# Substitutions in a nanobody designed against CyaY

The nanobody covered a patch of β-strands on its target, the iron-sulfur cluster assembly protein CyaY from Myxococcia, along with a bordering helical turn and nearby loops.

Target sequence: MAASKYRERARQTMTAIVSAFDDVDADDVDVEEAGDVIHLRFRGGSRCVINTQSPVEQIWLAGEGRGWHFSYDETHGKWVSDKDSDEELFAVIARITKNAVSIDLTF

Starting nanobody: QVQLVETGGGLVQAGGSLRLSCAASGSSFRMVIAGWFRQAPGKEREFVATIISTDSSTYYADSVKGRFTISRDNGKNMVYLQMHSLKPEDTAIYYCAAMSTDYVDADDPNFYWGQGTQVTVSS

The predicted pose of the binder on its target:
């Protein structure tokens, strides 16, 4: 039951990430989802990779040469970094995208 | 082209120690997040430990805290799992996994699994 909740929440989250780029030109950001992985390929060659990790109930993100482990915070209804609870998943993606291609994402 | 290769597995008595190593082979590949997972016969693969390369922050499964230590070598693109106080229930195939942002080709998954190394802990 807890594992079922994680899977549904993670699926919804990955869908939301892909949908945030619906109006973004593919020449600026190429978005590819395959299984448990989303690849963002930015103009200029940088990448952001997002991956669901069911065994640990986290979402892992690599971008800007850094990595994050996100766990779901039930109290605040968001995915937060295990190192810094002020770093939230969608905000990190938005920041990386803004830094890479100067596009303001909304989720 | 990128391959993760685990070494250091083997047979050890309960209470013993082993050190597993994971090396990335292939061209320009840099581990950003690395981890260890394990799978015992008839069970699902379970999480053991993970490390973020840039700040060395770690996260462990409760079942291994205090007994296992994940670490990396900054210069060698290697990750290690030091295992102490081994128990029969630690018997499993141990898999290295790693995540990167380096470009190899358009279809590169940027998340890789090793083939695994067997750890057997006898009572």
């Amino acid at each position: 039951m807890a594992a079922s909740k994680y899977r549904e929440r993670a699926r919804q989250t990955m869908t939301a990430i892909v949908s945030a780029f619906d109006d973004v030109d593919a020449d600026d950001v190429d978005v590819e989802e395959a299984g448990d992985v989303i690849h963002l390929r930015f103009r200029g060659g940088s990448r952001c990779v997002i991956n669901t990790q069911s065994p640990v109930e986290q979402i892992w993100l690599a971008g800007e040469g850094r990595g994050w482990h996100f766990s779901y915070d039930e109290t605040h209804g968001k995915w937060v970094s295990d190192k810094d609870s002020d770093e939230e998943l969608f905000a990190v993606i938005a920041r990386i995208t803004k830094n890479a291609v100067s596009i303001d994402l909304t989720f | 082209q990128v391959q993760l290769v685990e070494t250091g597995g083997g047979l050890v008595q309960a209470g013993g120690s082993l050190r597993l190593s994971c090396a990335a082979s292939g061209s320009s590949f840099r581990m950003v997040i690395a981890g260890w997972f394990r799978q015992a016969p008839g069970k699902e693969r379970e999480f053991v430990a993970t490390i973020i390369s840039t700040d060395s922050s770690t996260y462990y499964a409760d079942s291994v805290k205090g007994r296992f230590t994940i670490s990396r070598d900054n210069g060698k693109n290697m990750v290690y799992l030091q295992m102490h106080s081994l128990k029969p229930e630690d018997t499993a195939i141990y898999y290295c996994a790693a995540m990167s942002t380096d470009y190899v080709d358009a279809d590169d998954p940027n998340f890789y699994w090793g083939q695994g190394t067997q750890v057997t802990v006898s009572s």

Numbering runs sequentially along each chain and follows no antibody scheme. Every structure and effect reported here was computed, not measured.

In the starting model, the target's W60 was surrounded by the binder's I33, F37, T50, M99 and F111. CDR2 lay along the target's G67, W68 and H69 and reached K83, while CDR3 covered the target's R47, V49 and N51. Each variant was made from the best design so far, called the incumbent, and compared with it.

## I33L

The binder's I33, in CDR1, rested against the target's W60 and G67. Changing it to leucine was predicted to impair binding, and the starting design remained the incumbent. Leucine kept those neighbors and also reached the target's H69, so lost contacts did not explain the result. Isoleucine's branch near the backbone may have suited the space better.

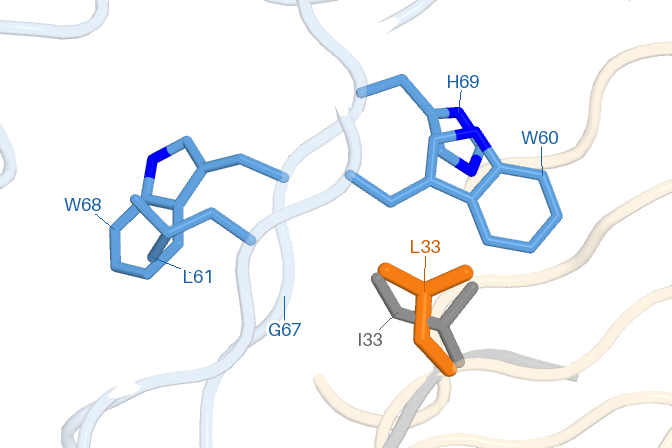
I33L beside the target's W60, G67 and H69, with the old side chain in gray, the new one in orange and target residues in blue. These views use one predicted model apiece and draw its polar contacts as dashes; the text follows the consensus of the predictions, so the two can differ.

## A106L

In CDR3, A106 only grazed the target's E32 and R41. With leucine there, predicted binding was unchanged, and the substitution was not kept. The larger side chain remained just as loosely associated with these charged residues, which probably offered it little greasy surface to bury.

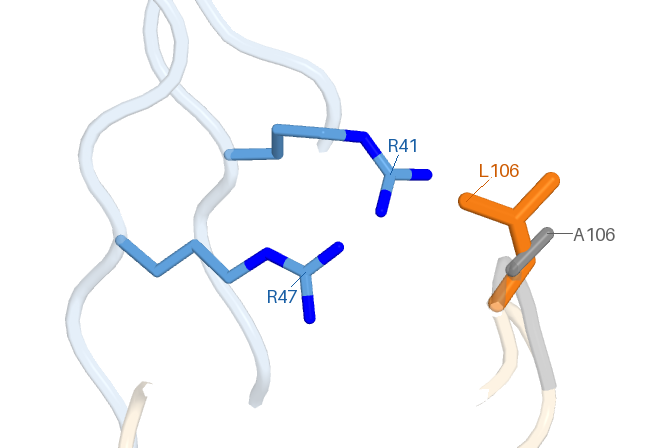
A106L with the target's R41 and R47.

## T54H

T54, in CDR2, sat at the fringe of the target's G65, R66 and G67. Histidine in its place was predicted to improve binding, and this variant became the incumbent. H54 lay against the target's R66 and hydrogen-bonded both to it and to the G67 backbone, although the binder's Y103 lost touch with the target's R47. The longer, polar ring appeared to span a gap that threonine had left open.

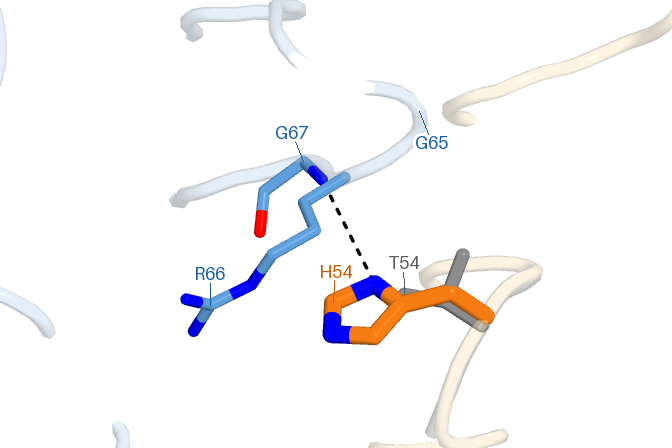
T54H next to the target's G65, R66 and G67.

## S100G

The CDR3 residue S100 made only a glancing contact with the target's V49. The predicted effect of glycine was negative, so serine stayed. G100 had no consistent contact with the target, and the binder's neighboring T101 came away from the target's R47. Glycine allows more backbone conformations, which may have loosened the stretch of loop that positions M99 and T101.

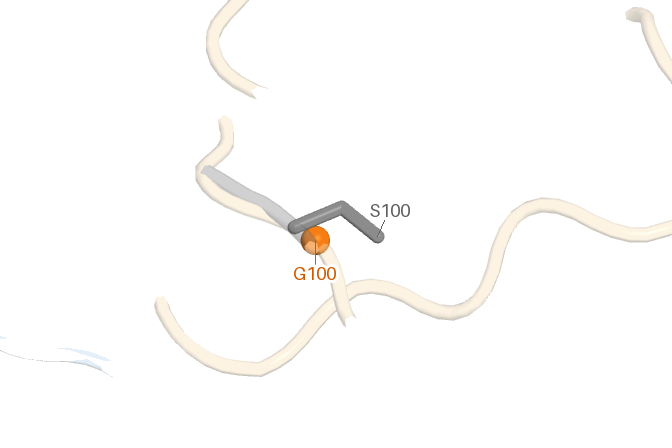
S100G, with no target residue near enough to be shown.

## F111Y

In the incumbent, F111 of CDR3 leaned on the target's Q53 and W60. Adding a hydroxyl to make tyrosine was expected to hurt, and the variant was dropped. Y111 hydrogen-bonded to the target's Q53 and touched V37 but left W60. The binder's H54 also lost its hydrogen bond to the target's R66, and M99 its contact with the target's I50. Accommodating the hydroxyl may have shifted the ring and disturbed the wider fit.

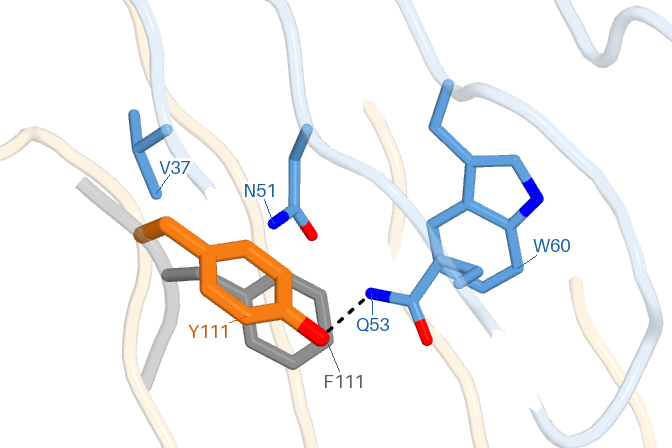
F111Y among the target's V37, N51, Q53 and W60.

## N110E

N110, also in CDR3, touched the target's V49. Predicted binding was reduced with glutamate, and the incumbent stood. E110 kept that contact, reached the target's V37 and hydrogen-bonded to H39, but the binder's M99 lost the target's I50 and A62. The local gains may have been outweighed by the displacement of M99, or by the cost of holding a charge against valines.

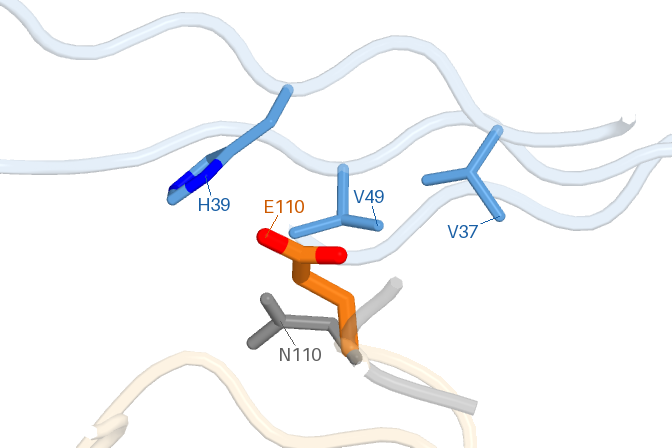
N110E with the target's V37, H39 and V49.

## S57Y

The binder's S57, in CDR2, contacted only the target's K83. Tyrosine was expected to help, and the variant, now carrying T54H and S57Y, became the incumbent. Y57 lay against the target's H69, D82 and K83 and hydrogen-bonded to the D82 backbone, while the binder's H54 gave up its bond to the target's G67 backbone. A broad ring with a polar tip seemed well matched to this site, able to cover lysine's aliphatic stem and still satisfy a backbone group.

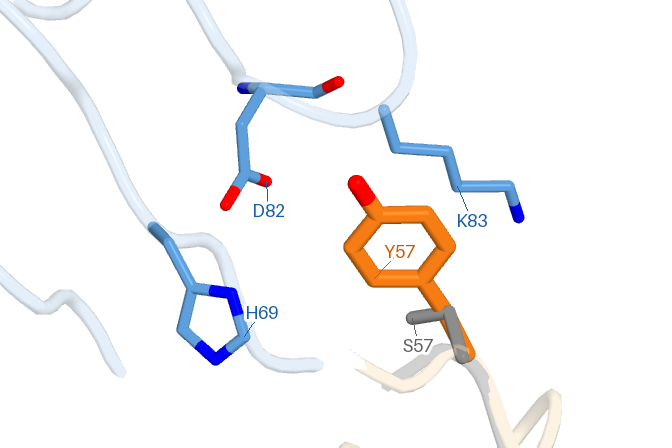
S57Y beside the target's H69, D82 and K83.

## A106I

A106, still only brushing the target's E32 and R41, was next changed to isoleucine. The predicted effect was neutral, and alanine was retained. I106 did make firmer contact with the target's E32. Taken with the leucine variant, this suggested that hydrophobic bulk earned little at this charged edge.

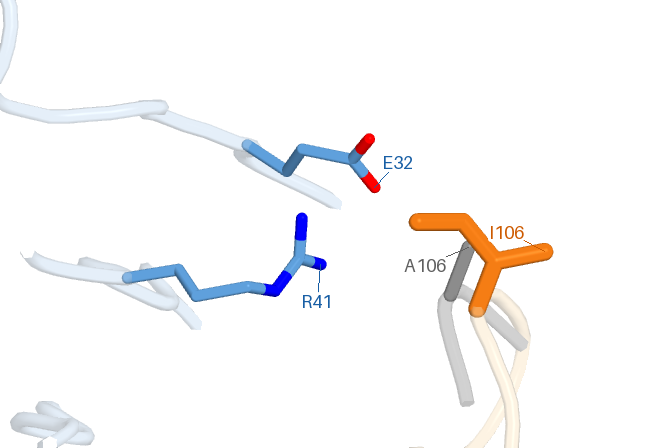
A106I near the target's E32 and R41.

## I52M

I52, in CDR2, lay along the target's G67, W68 and H69. Methionine was predicted to impair binding and was not carried forward. It touched the same target residues, but the binder's T50 lost its close packing with the target's H69, and the binder's Y59 parted from the target's V56. The compact, stiffer isoleucine may have held the surrounding CDR2 residues in place better than a long, flexible chain could.

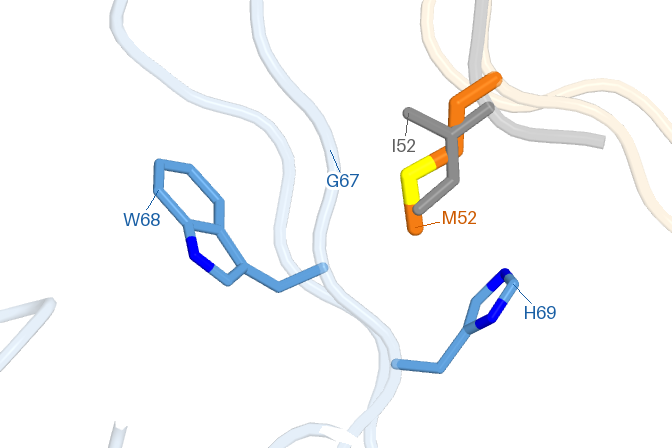
I52M along the target's G67, W68 and H69.

## T50I

The binder's T50, in CDR2, nestled against the target's W60 and H69 and hydrogen-bonded to H69. With isoleucine, predicted binding was sharply reduced, and the incumbent was kept. The new side chain touched the target's V56 and W60 but no longer H69. Although the binder's Y59 picked up H69, its I33, F47 and Y57 lost the target's H69, P55 and D82, respectively. Threonine's small size and its hydroxyl probably both mattered for seating the binder against the histidine.

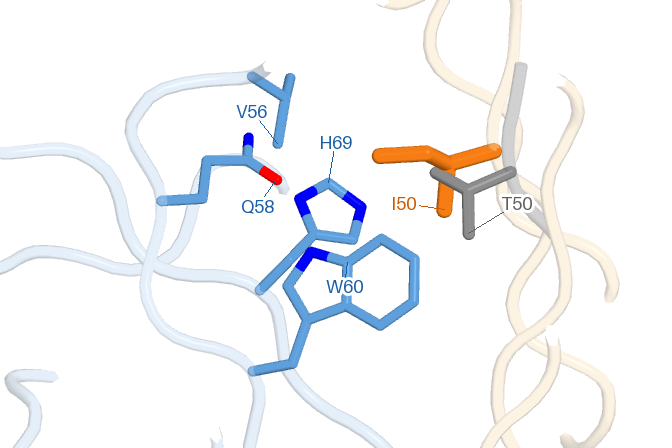
T50I among the target's V56, Q58, W60 and H69.

## Y57E

Y57 contacted the target's H69, D82 and K83, with a hydrogen bond to the D82 backbone. Replacing it with glutamate was expected to hurt substantially, so tyrosine stayed. Like the original serine, E57 touched only the target's K83, and it formed no salt bridge there. Losing the ring's coverage was the likely cause, perhaps compounded by placing a negative charge near the target's D82 and the binder's own D55.

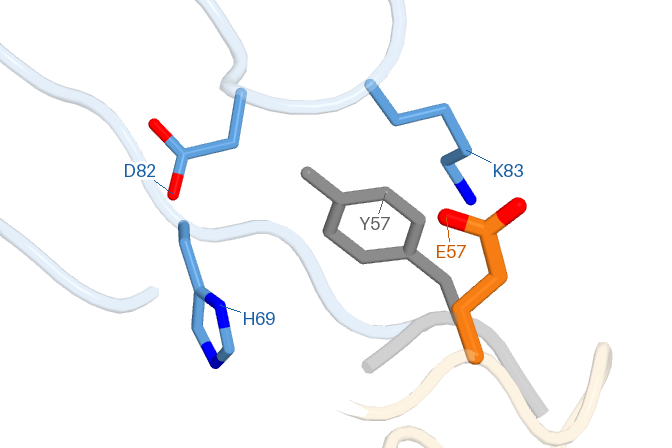
Y57E with the target's H69, D82 and K83.

## T101N

In CDR3, T101 rested against the target's R47 and A62. Asparagine left predicted binding essentially unchanged and was not adopted. N101 hydrogen-bonded to the target's R47 backbone and touched A62 and G63. Elsewhere, the backbone of the binder's D108 gained a hydrogen bond to the target's H39, while the binder's Y59 lost the target's D82. The gains and losses apparently balanced.

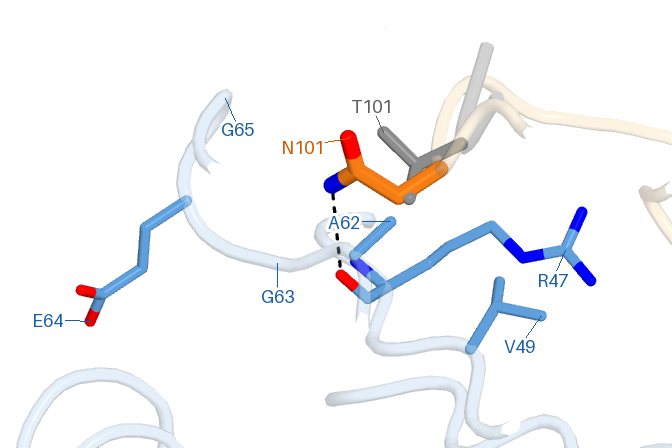
T101N near the target's R47, A62 and G63.

## D105Y

D105, in CDR3, came just within reach of the target's R41. Tyrosine was expected neither to help nor to hurt, and the incumbent stood. Y105 found no lasting contact with the target. Since removing the charge carried no evident cost, the aspartate had probably contributed little through the nearby arginine.

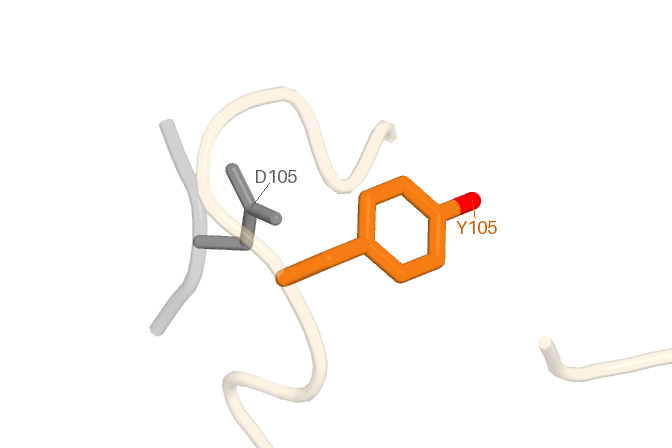
D105Y, with no target residue close enough to appear.

## I33T

In the incumbent, I33 touched the target's W60, G67 and H69. The predicted effect of threonine was strongly negative, and isoleucine was retained. T33 kept W60 and hydrogen-bonded to H69 but lost G67. Meanwhile, the binder's T50 lost its own hydrogen bond to the target's H69, Y57 came off that histidine, and the binder's F47 left the target's P55. The new hydroxyl may have competed with T50. Threonine kept isoleucine's branching and leucine had kept its hydrophobic bulk, so the position seemed to need both.

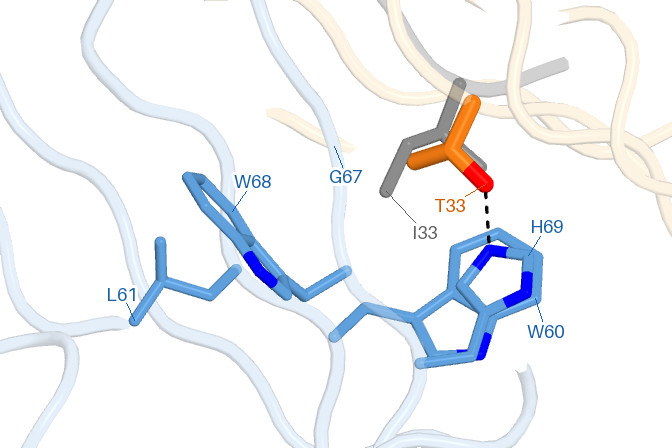
I33T beside the target's W60, G67 and H69.

## F111H

F111, now in contact with the target's N51, Q53 and W60, was changed to histidine. Predicted binding stayed about the same, and the substitution was not kept. H111 touched the target's V37 and hydrogen-bonded to N51, while the binder's I33, Y59 and M99 lost the target's H69, D82 and I50, respectively. Both histidine and tyrosine left W60, so that loss alone could not explain their different outcomes. The smaller ring may simply have been easier to accommodate.

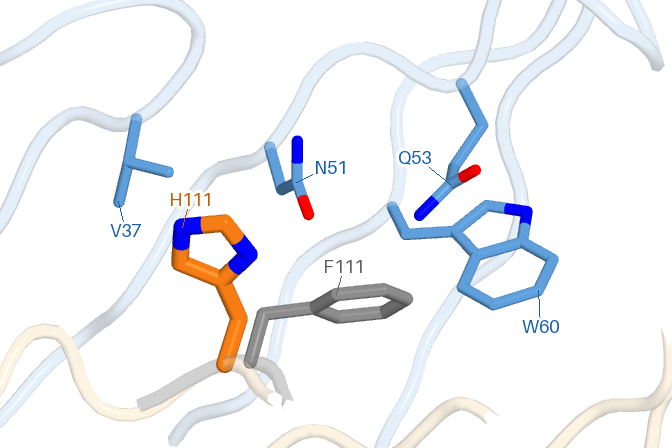
F111H among the target's V37, N51, Q53 and W60.

## T50Y

The binder's T50, lying against the target's W60 and hydrogen-bonded to H69, was changed to tyrosine. This was predicted to impair binding severely, and threonine stayed. The variant gave no reliable binding arrangement, so its contacts could not be interpreted. Together with T50I, the result suggested that the site had little room, and that a hydroxyl on a much larger side chain could not stand in for threonine's.

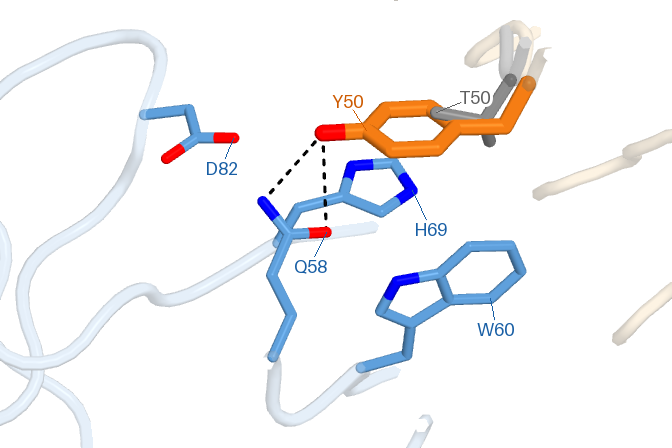
T50Y with the target's Q58, W60, H69 and D82.

## The final design

The best design overall carried T54H and S57Y, both in CDR2. Its modelled interface was confident, and its predicted binding was greatly improved over the start.

Final nanobody: QVQLVETGGGLVQAGGSLRLSCAASGSSFRMVIAGWFRQAPGKEREFVATIISHDSYTYYADSVKGRFTISRDNGKNMVYLQMHSLKPEDTAIYYCAAMSTDYVDADDPNFYWGQGTQVTVSS

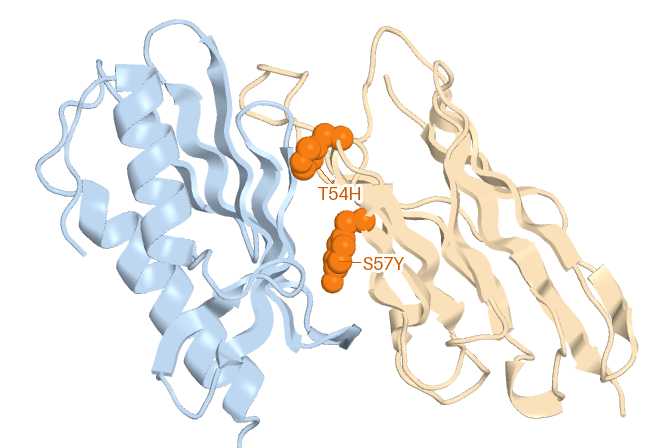
The final complex, with the target in pale blue, the binder in pale orange and the side chains changed by T54H and S57Y as orange spheres.

## What this target wants from a binder

The predictions favored a snug core around the target's W60 and H69: a small hydrogen-bonding threonine at binder position 50, with branched, hydrophobic isoleucines at 33 and 52. The binder's F37 and F47 covered the target's P55 and W60, M99 spanned the central strands, and D55 formed a salt bridge with the target's K83, though none of these was varied.

The predicted gains came from rings with polar groups at the CDR2 rim. Tyrosine at 57 covered the target's H69, D82 and K83. Histidine at 54 lay against the target's R66, a contact that persisted in the final model when its hydrogen bonds did not. In CDR3, phenylalanine or histidine served at 111 and threonine or asparagine at 101, while extra bulk at 105 or 106 brought no predicted benefit.

The predictions argued against larger side chains at 50, leucine or threonine at 33, methionine at 52, glycine at 100, tyrosine at 111 and glutamate at 57 or 110. A new hydrogen bond was not enough to favor a variant, particularly when it came with a disturbed fit around the target's W60, H69 and neighboring strands.